Scientist: The binder covers a patch of the Bacillaceae monooxygenase YcnE where a helix runs through a loop rich in valine and proline and into a strand.

The target sequence is: MLVLHAFFKVDPNQREEYLGHARQVMEGSKAEEGCNSYHLYEDTLVPNAFVMVEEWKDAAALEYHFGTAHYKAFKEATVGMVVEPPQLVKYEVARKI

The starting minibinder, 92 residues long, is: MSLFEKHQKEIDKLEEEIKKSKNKEEAEEILEIIKAYLENGDPDEQAEKLDTLAEETGNEKFIRLIEFVKSALYNDYDPDWAMLYLLHFAKQ

Predicted starting complex, target first:
């Protein structure tokens, strides 16, 4: 099982557009068989600092996700909306207690 | 299979867009760095080239592109982000 944290700092002037695209990619991702969960959170102390918290069945599920039309559309739409380079952290989960 | 071979279609599309770009010269420099990374997988050599380009330019948009590409080469679990950053720059 894989857990991904994708951190984004969004341009304040593009916040609502970003959230629109984020909702679309979440909807598509939740429909993938290999997606266990997919949520977007905002830091309550830092406006426009977001994290996507994702859980995938395995590496094959994640590789499939990266090839989907909804993920590619999200990347193309949001590439210019972040104010600093995004940070992606991947965890391999040995066990869920 | 090399990362270059996996991304050949994306590279070809990017070359076509760069030929049309008002930022063609700068975009071509970054494309060659991305291609070299995709071929051998060594981000340290390419990061040095990126740092040199950033020091030699006063173009703030190009400096931002360099920062995003460098980050993508080190921390991108989806390696086509660097190419998307370049495409976005070339279309400006």
């Amino acid at each position: 099982m894989l857990v991904l944290h994708a951190f984004f700092k969004v341009d304040p002037n593009q916040r609502e557009e970003y959230l629109g695209h984020a909702r679309q990619v979440m909807e598509g991702s939740k429909a993938e068989e290999g997606c266990n969960s997919y949520h977007l959170y905002e830091d309550t102390l830092v406006p426009n600092a977001f994290v996507m918290v994702e859980e995938w069945k395995d590496a094959a599920a994640l590789e499939y996700h990266f090839g989907t039309a909804h993920y590619k559309a999200f990347k193309e739409a949001t590439v210019g909306m972040v104010v600093e380079p995004p940070q992606l952290v991947k965890y391999e989960v040995a066990r869920k207690i | 299979m090399s990362l270059f071979e996996k991304h050949q279609k994306e590279i070809d599309k990017l070359e076509e867009e760069i030929k049309k770009s008002k930022n063609k010269e700068e975009a071509e420099e970054i494309l060659e760095i991305i291609k070299a990374y995709l071929e051998n997988g060594d981000p340290d050599e390419q990061a040095e080239k990126l740092d040199t380009l950033a020091e030699e330019t006063g173009n703030e948009k190009f400096i931002r592109l360099i920062e995003f590409v460098k980050s993508a080469l080190y921390n991108d679990y989806d390696p086509d982000w660097a190419m998307l950053y370049l495409l976005h720059f070339a279309k400006q």

How do they meet?

Colleague: Binder helix 4 lies along the target's loop from V82 to P85. Helix 5 and the loop before it cover the target's helix at Y71, K75 and V79. The structures are models, and every effect on binding is computed from them rather than measured.

Scientist: The first trial is Y85H, in binder helix 5, where the tyrosine rests on the target's V79. Going by the predictions, would I regret ordering it?

Colleague: Probably; predicted binding gets worse. Histidine still meets V79, but the binder's R64 loses its hydrogen bond to the target's V83 backbone. A smaller, more polar ring may cover valine less well. Y85 stays.

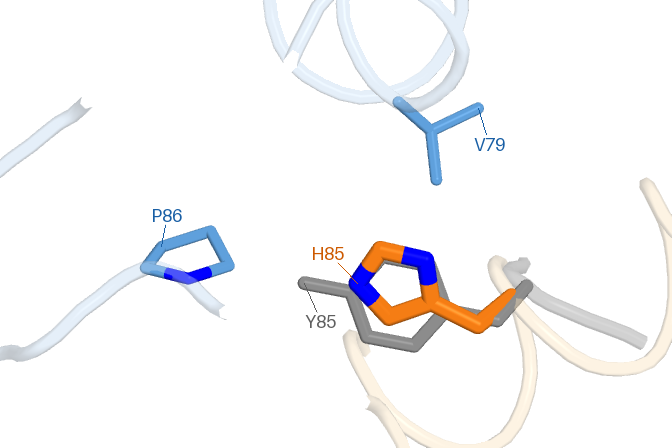
Y85H beside target V79 and P86, with the old side chain gray, the new one orange and target residues blue. These views use one predicted model apiece and draw its polar contacts as dashes; the discussion ignores those that don't recur across predictions.

Scientist: Y77, in the binder's loop, lies against the target's L88. Is Y77R tolerated without loss of predicted affinity?

Colleague: No, modelled affinity is lost. Arginine finds no steady partner. The binder also loses R64's backbone bond, D78's hydrogen bond to target Y71 and D80's salt bridge to target K75. A charged group is probably a poor substitute for a ring against leucine.

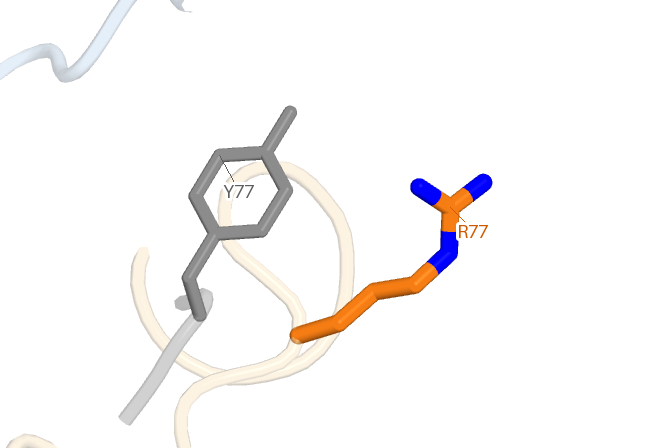
Y77R, with the old binder laid onto the new pose and no target residue close enough to draw.

Scientist: Y77N replaces that same ring with a neutral amide. Can it out-bind the starting design in the model?

Colleague: No, it is predicted to fall short. Asparagine makes no lasting contact either, and the same D78 and D80 interactions go. Both replacements suggest that the tyrosine helps position this loop in the starting design.

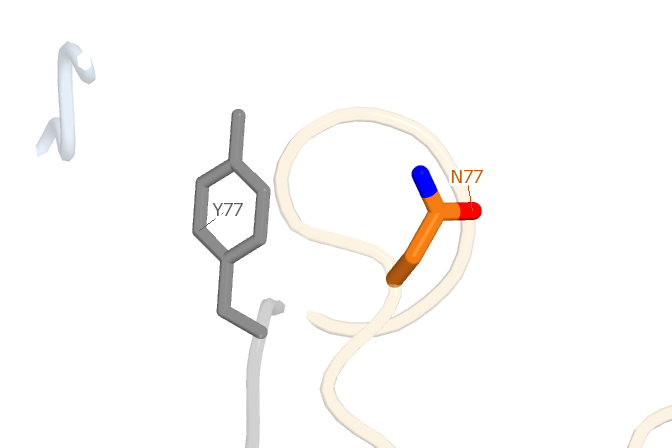
Y77N, with the old binder overlaid on the new pose and no target residue near enough to show.

Scientist: Now N75Q with L84F. The binder's N75, in helix 4, grazes target L88, and its L84, in helix 5, leans on target K75. Is this variant expected to bind worse?

Colleague: Yes, far worse in the prediction. F84 spreads over the target's K75, E76 and V79, but Q75 holds nothing steadily. Binder Y77 leaves L88, and binder D78 and W81 lose their hydrogen bonds to target Y71. Added bulk may shift the binder, though I can't blame either mutation alone.

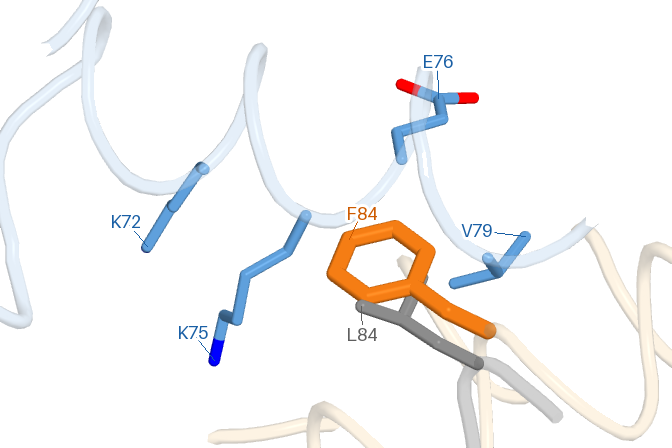
L84F with target K72, K75, E76 and V79.

Scientist: F68, in binder helix 4, sits against the target's V82, E84 and P85. Does F68Q favour or disfavour predicted binding?

Colleague: It strongly disfavours it. The model cannot place the binder with confidence, so I can't describe new contacts. Perhaps a long polar side chain suits this largely nonpolar stretch badly.

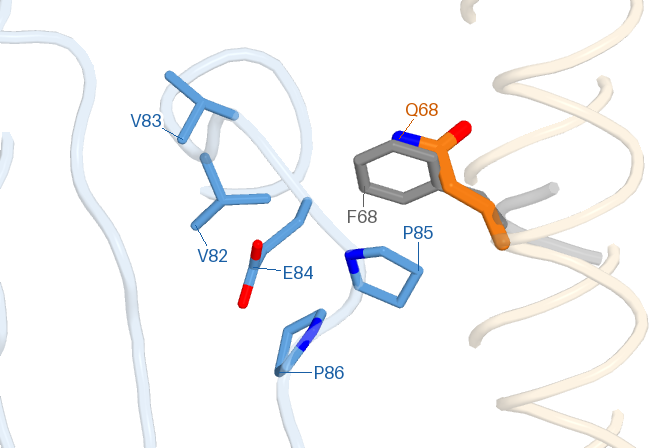
F68Q with the target loop from V82 to P86.

Scientist: The binder's W81, in helix 5, hydrogen-bonds to target Y71 and touches K75 and V79. In what direction, if any, would W81I move computed binding?

Colleague: Downward. Isoleucine reaches only K75. The binder's R64 and D78 lose their hydrogen bonds, and its Y77 comes off L88. A short, branched side chain probably cannot span the space a ring covers. The starting design is still the best so far.

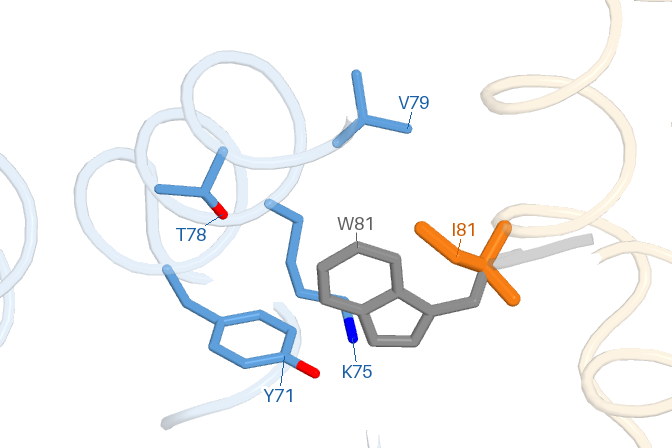
W81I with target Y71, K75, T78 and V79.

Scientist: R64L and D76F come together in binder helix 4. R64 bonds to the target's V83 backbone, while D76 has no steady contact. Do the predictions say I'd regret this pair?

Colleague: No, it improves predicted binding, and both mutations are carried forward. L64 only brushes V83, but F76 lies across the target's P86, Q87 and L88. Binder S71 and N75 gain hydrogen bonds to the backbones of P86 and L88, respectively, and F68 reaches P86. Y77's contact, D80's salt bridge and W81's hydrogen bond are lost. The new ring plausibly draws helix 4 against the strand, but neither mutation appears alone.

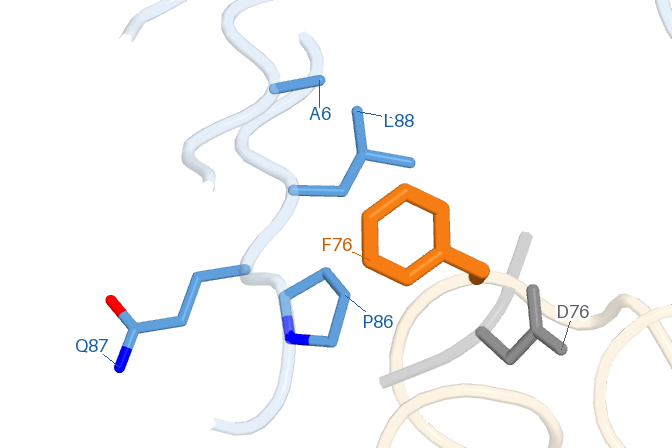
D76F with target A6, P86, Q87 and L88.

Scientist: Binder S71 now has that bond to P86 and also touches target P85. Is S71H tolerated without loss of modelled affinity?

Colleague: No, the predicted loss is large. Histidine keeps the P85 contact but bonds to target Q87 instead of the P86 backbone. Serine's short reach probably lets the helix sit closer than a ring allows.

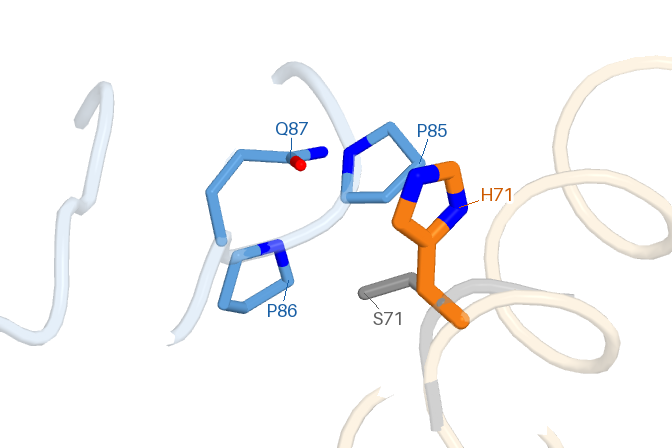
S71H with target P85, P86 and Q87.

Scientist: E67, in binder helix 4, only skims the target's P85. Can E67I out-bind the best design so far in the model?

Colleague: No, it is predicted to fall far short. Isoleucine actually makes fuller contact with P85, so the contacts don't explain the result. E67 stays.

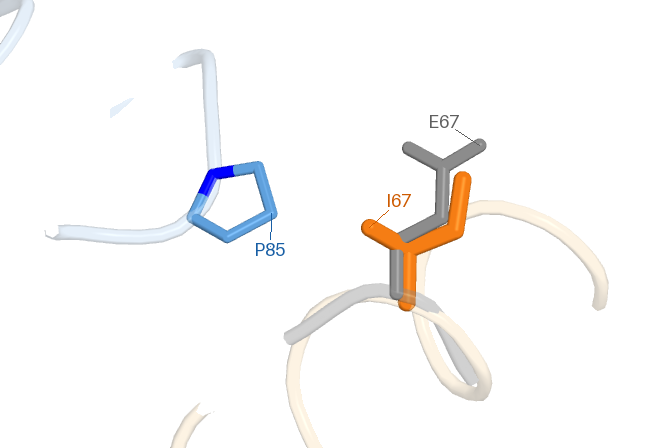
E67I with target P85.

Scientist: The binder's F68 now covers target V82, E84, P85 and P86. Is F68T expected to bind worse?

Colleague: No, it is predicted to bind better, and it becomes the best design so far. Threonine touches only P85, but binder L64 settles onto target V83 and E84, and binder E67 onto P85. My inference is that a compact side chain lets its neighbours approach the loop. The earlier glutamine is longer, and sits in a different design.

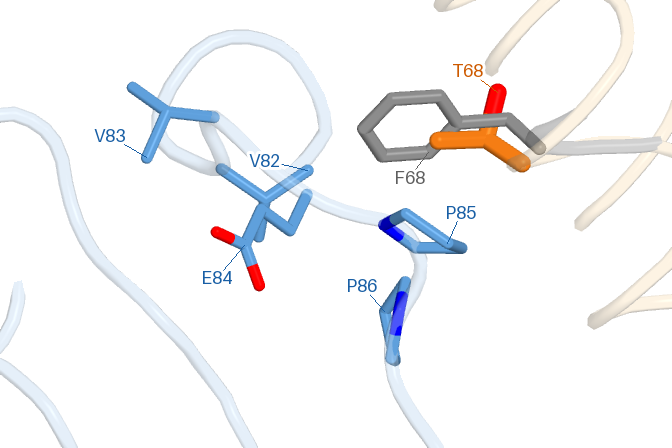
F68T with target residues V82 through P86.

Scientist: T68M then replaces that threonine, whose sole contact is P85. Does the model say it favours or disfavours binding?

Colleague: It disfavours predicted binding by a wide margin. Methionine reaches the target's V82, E84 and P85, while binder L64 loses V83 and E84. A longer side chain here seems to gain contacts at its neighbour's expense.

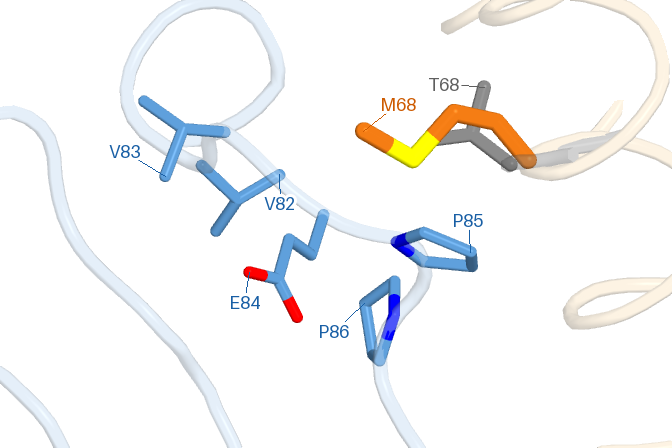
T68M with target residues V82 through P86.

Scientist: Binder N75 rests against the target's L88 and hydrogen-bonds to its backbone. Which way, if at all, would N75D move predicted binding?

Colleague: Sharply downward. Aspartate only grazes the target's P86, Q87 and L88, and the bond is gone. Asparagine's side chain can donate a hydrogen bond to a backbone carbonyl and aspartate's ordinarily cannot, which may be the reason.

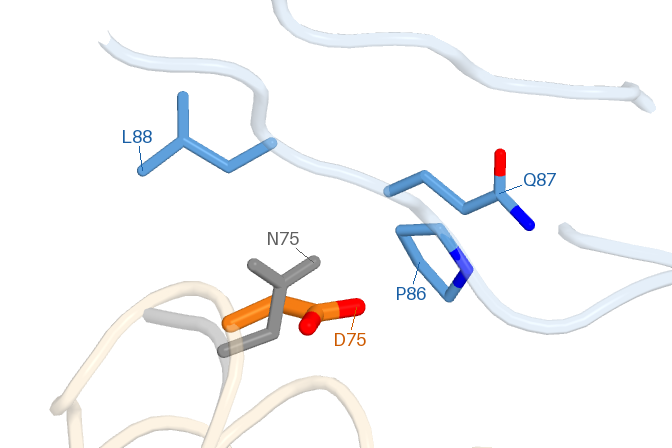
N75D with target P86, Q87 and L88.

Scientist: E29, in binder helix 2, has no steady contact with the target. Would I regret ordering E29Q, as far as predictions go?

Colleague: Not really; computed binding is about unchanged. Glutamine doesn't engage the target either, so the charge here probably matters little. The mutation isn't kept.

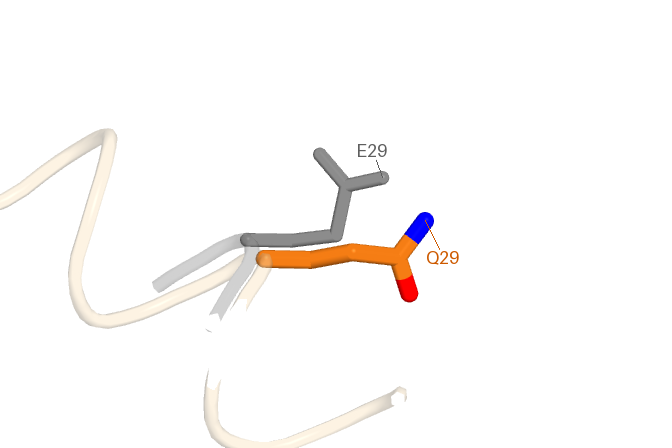
E29Q, with no target residue close enough to draw.

Scientist: In the best design so far, binder W81 touches the target's F8 and K75. Is W81Y tolerated without loss of predicted affinity?

Colleague: Yes, and modelled affinity even improves, so Y81 is carried forward. Tyrosine lies against the target's K75 and V79, giving up F8. Its single ring may fit this helix better than tryptophan does, while keeping a reach and a flat face that isoleucine lacks.

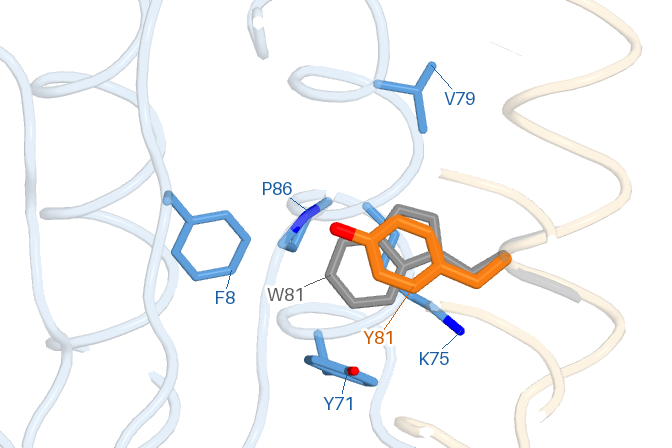
W81Y with target F8, Y71, K75, V79 and P86.

Scientist: On that design, T68M and N75D come together. Binder T68 touches target P85, and N75 holds target L88 and its backbone. Can the pair out-bind the best design so far in the model?

Colleague: No, its predicted binding falls far short. Methionine again covers V82, E84 and P85 as L64 loses its contacts. D75 has no steady partner, and binder Y85 comes off target V82. Each mutation is unfavourable alone in the preceding design, so both probably contribute.

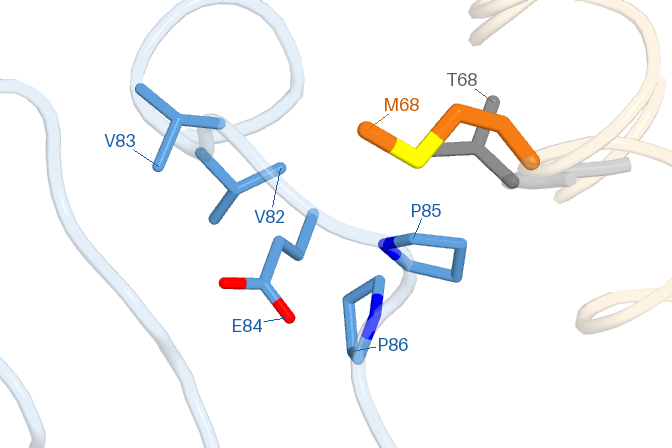
T68M in the paired variant, with target residues V82 through P86.

Scientist: And T68M alone, replacing the threonine against P85 with Y81 present? Is that expected to bind worse?

Colleague: Yes, it is predicted to be worse, though less so than the pair. Methionine makes the same contacts, L64 again leaves V83 and E84, and Y81 loses target V79. The milder drop suggests that N75D adds a cost of its own.

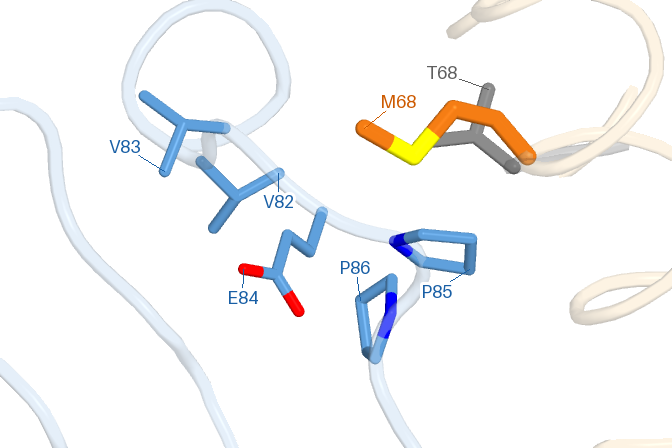
T68M alone, with target residues V82 through P86.

Scientist: Next is E67K with L84F. Binder E67 lies against target P85, and L84 against target K75 and E76. Does the pair favour or disfavour computed binding?

Colleague: It heavily disfavours it, and no reliable placement of the binder emerges. Either the charge reversal or the larger ring could be responsible. Both trials containing L84F fare badly, but neither isolates it.

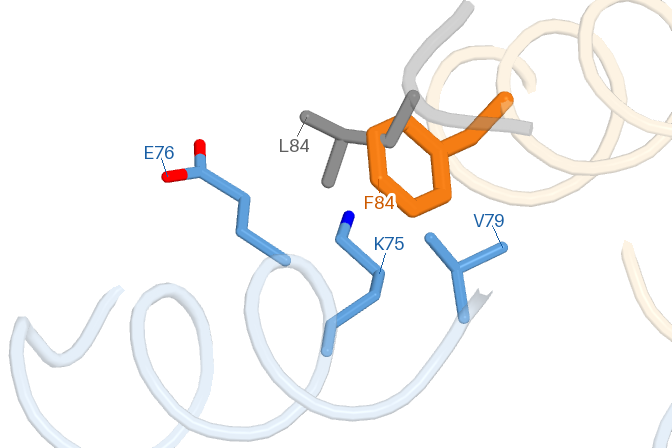
L84F with target K75, E76 and V79.

Scientist: The binder's F76 spans target P86, Q87 and L88. In what direction, if any, would F76W move predicted binding?

Colleague: Steeply downward. Tryptophan covers the same residues, and binder Y85 gains a hydrogen bond to the target's V79 backbone. However, binder E67 and T68 leave P85, and S71 loses its bond to P86. The bigger ring may lever helix 4 away from the loop.

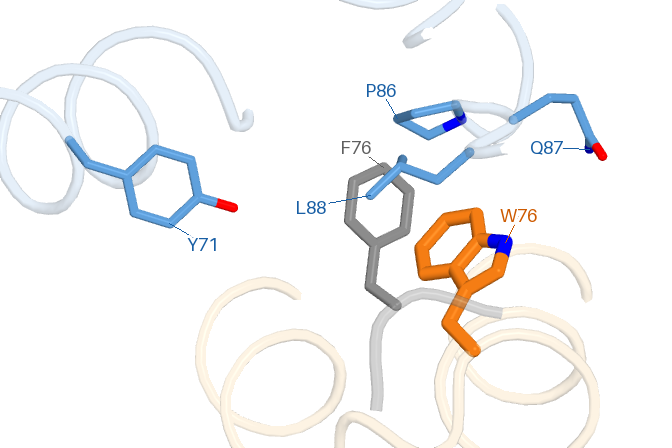
F76W with target Y71, P86, Q87 and L88.

Scientist: D80, in binder helix 5, makes only glancing contact with target K75. Is D80E an order the predictions would have me regret?

Colleague: Not really; expected binding stays about the same. Glutamate merely brushes the target's K72 and K75, so the extra length seems to add no firm interaction. D80 stays.

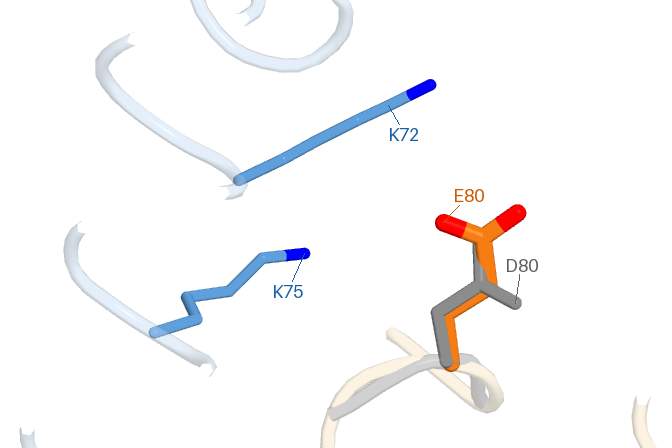
D80E with target K72 and K75.

Scientist: Which design is best overall?

Colleague: The one carrying R64L, F68T, D76F and W81Y. It is predicted to bind far better than the starting design, and its interface is modelled with confidence.

Its sequence is: MSLFEKHQKEIDKLEEEIKKSKNKEEAEEILEIIKAYLENGDPDEQAEKLDTLAEETGNEKFILLIETVKSALYNFYDPDYAMLYLLHFAKQ

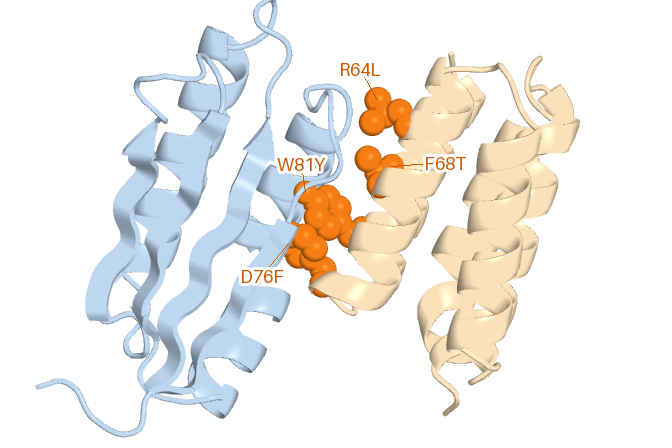
The final complex, with the target pale blue, the binder pale orange and side chains that differ from the start as orange spheres.

Scientist: So what does this target want from a binder?

Colleague: The predictions favour a helix 4 that fits closely along the target's loop and strand. That means a nonpolar L64 against target V83 and E84, E67 and a compact T68 against P85, and F76 across P86 to L88, although the gain from L64 and F76 is seen only as a pair. The short, neutral, polar S71 and N75 supply hydrogen bonds to the target's backbone.

Against the target's helix, they favour an acidic D78 paired with target K75, and rings or nonpolar side chains on helix 5. Binder Y81 covers K75 and V79, L84 meets K75 and E76, Y85 reaches V79, V82 and P86, and H88 lies on V79 and G80.

They disfavour methionine or glutamine at binder position 68, histidine at 71 or 85, aspartate at 75, tryptophan at 76, and isoleucine at 67 or 81. Arginine or asparagine at 77 costs predicted binding in the starting design, and phenylalanine at 84 remains suspect. On this surface, the predictions tend to favour a side chain that leaves its neighbours in contact over one that touches more of the target itself.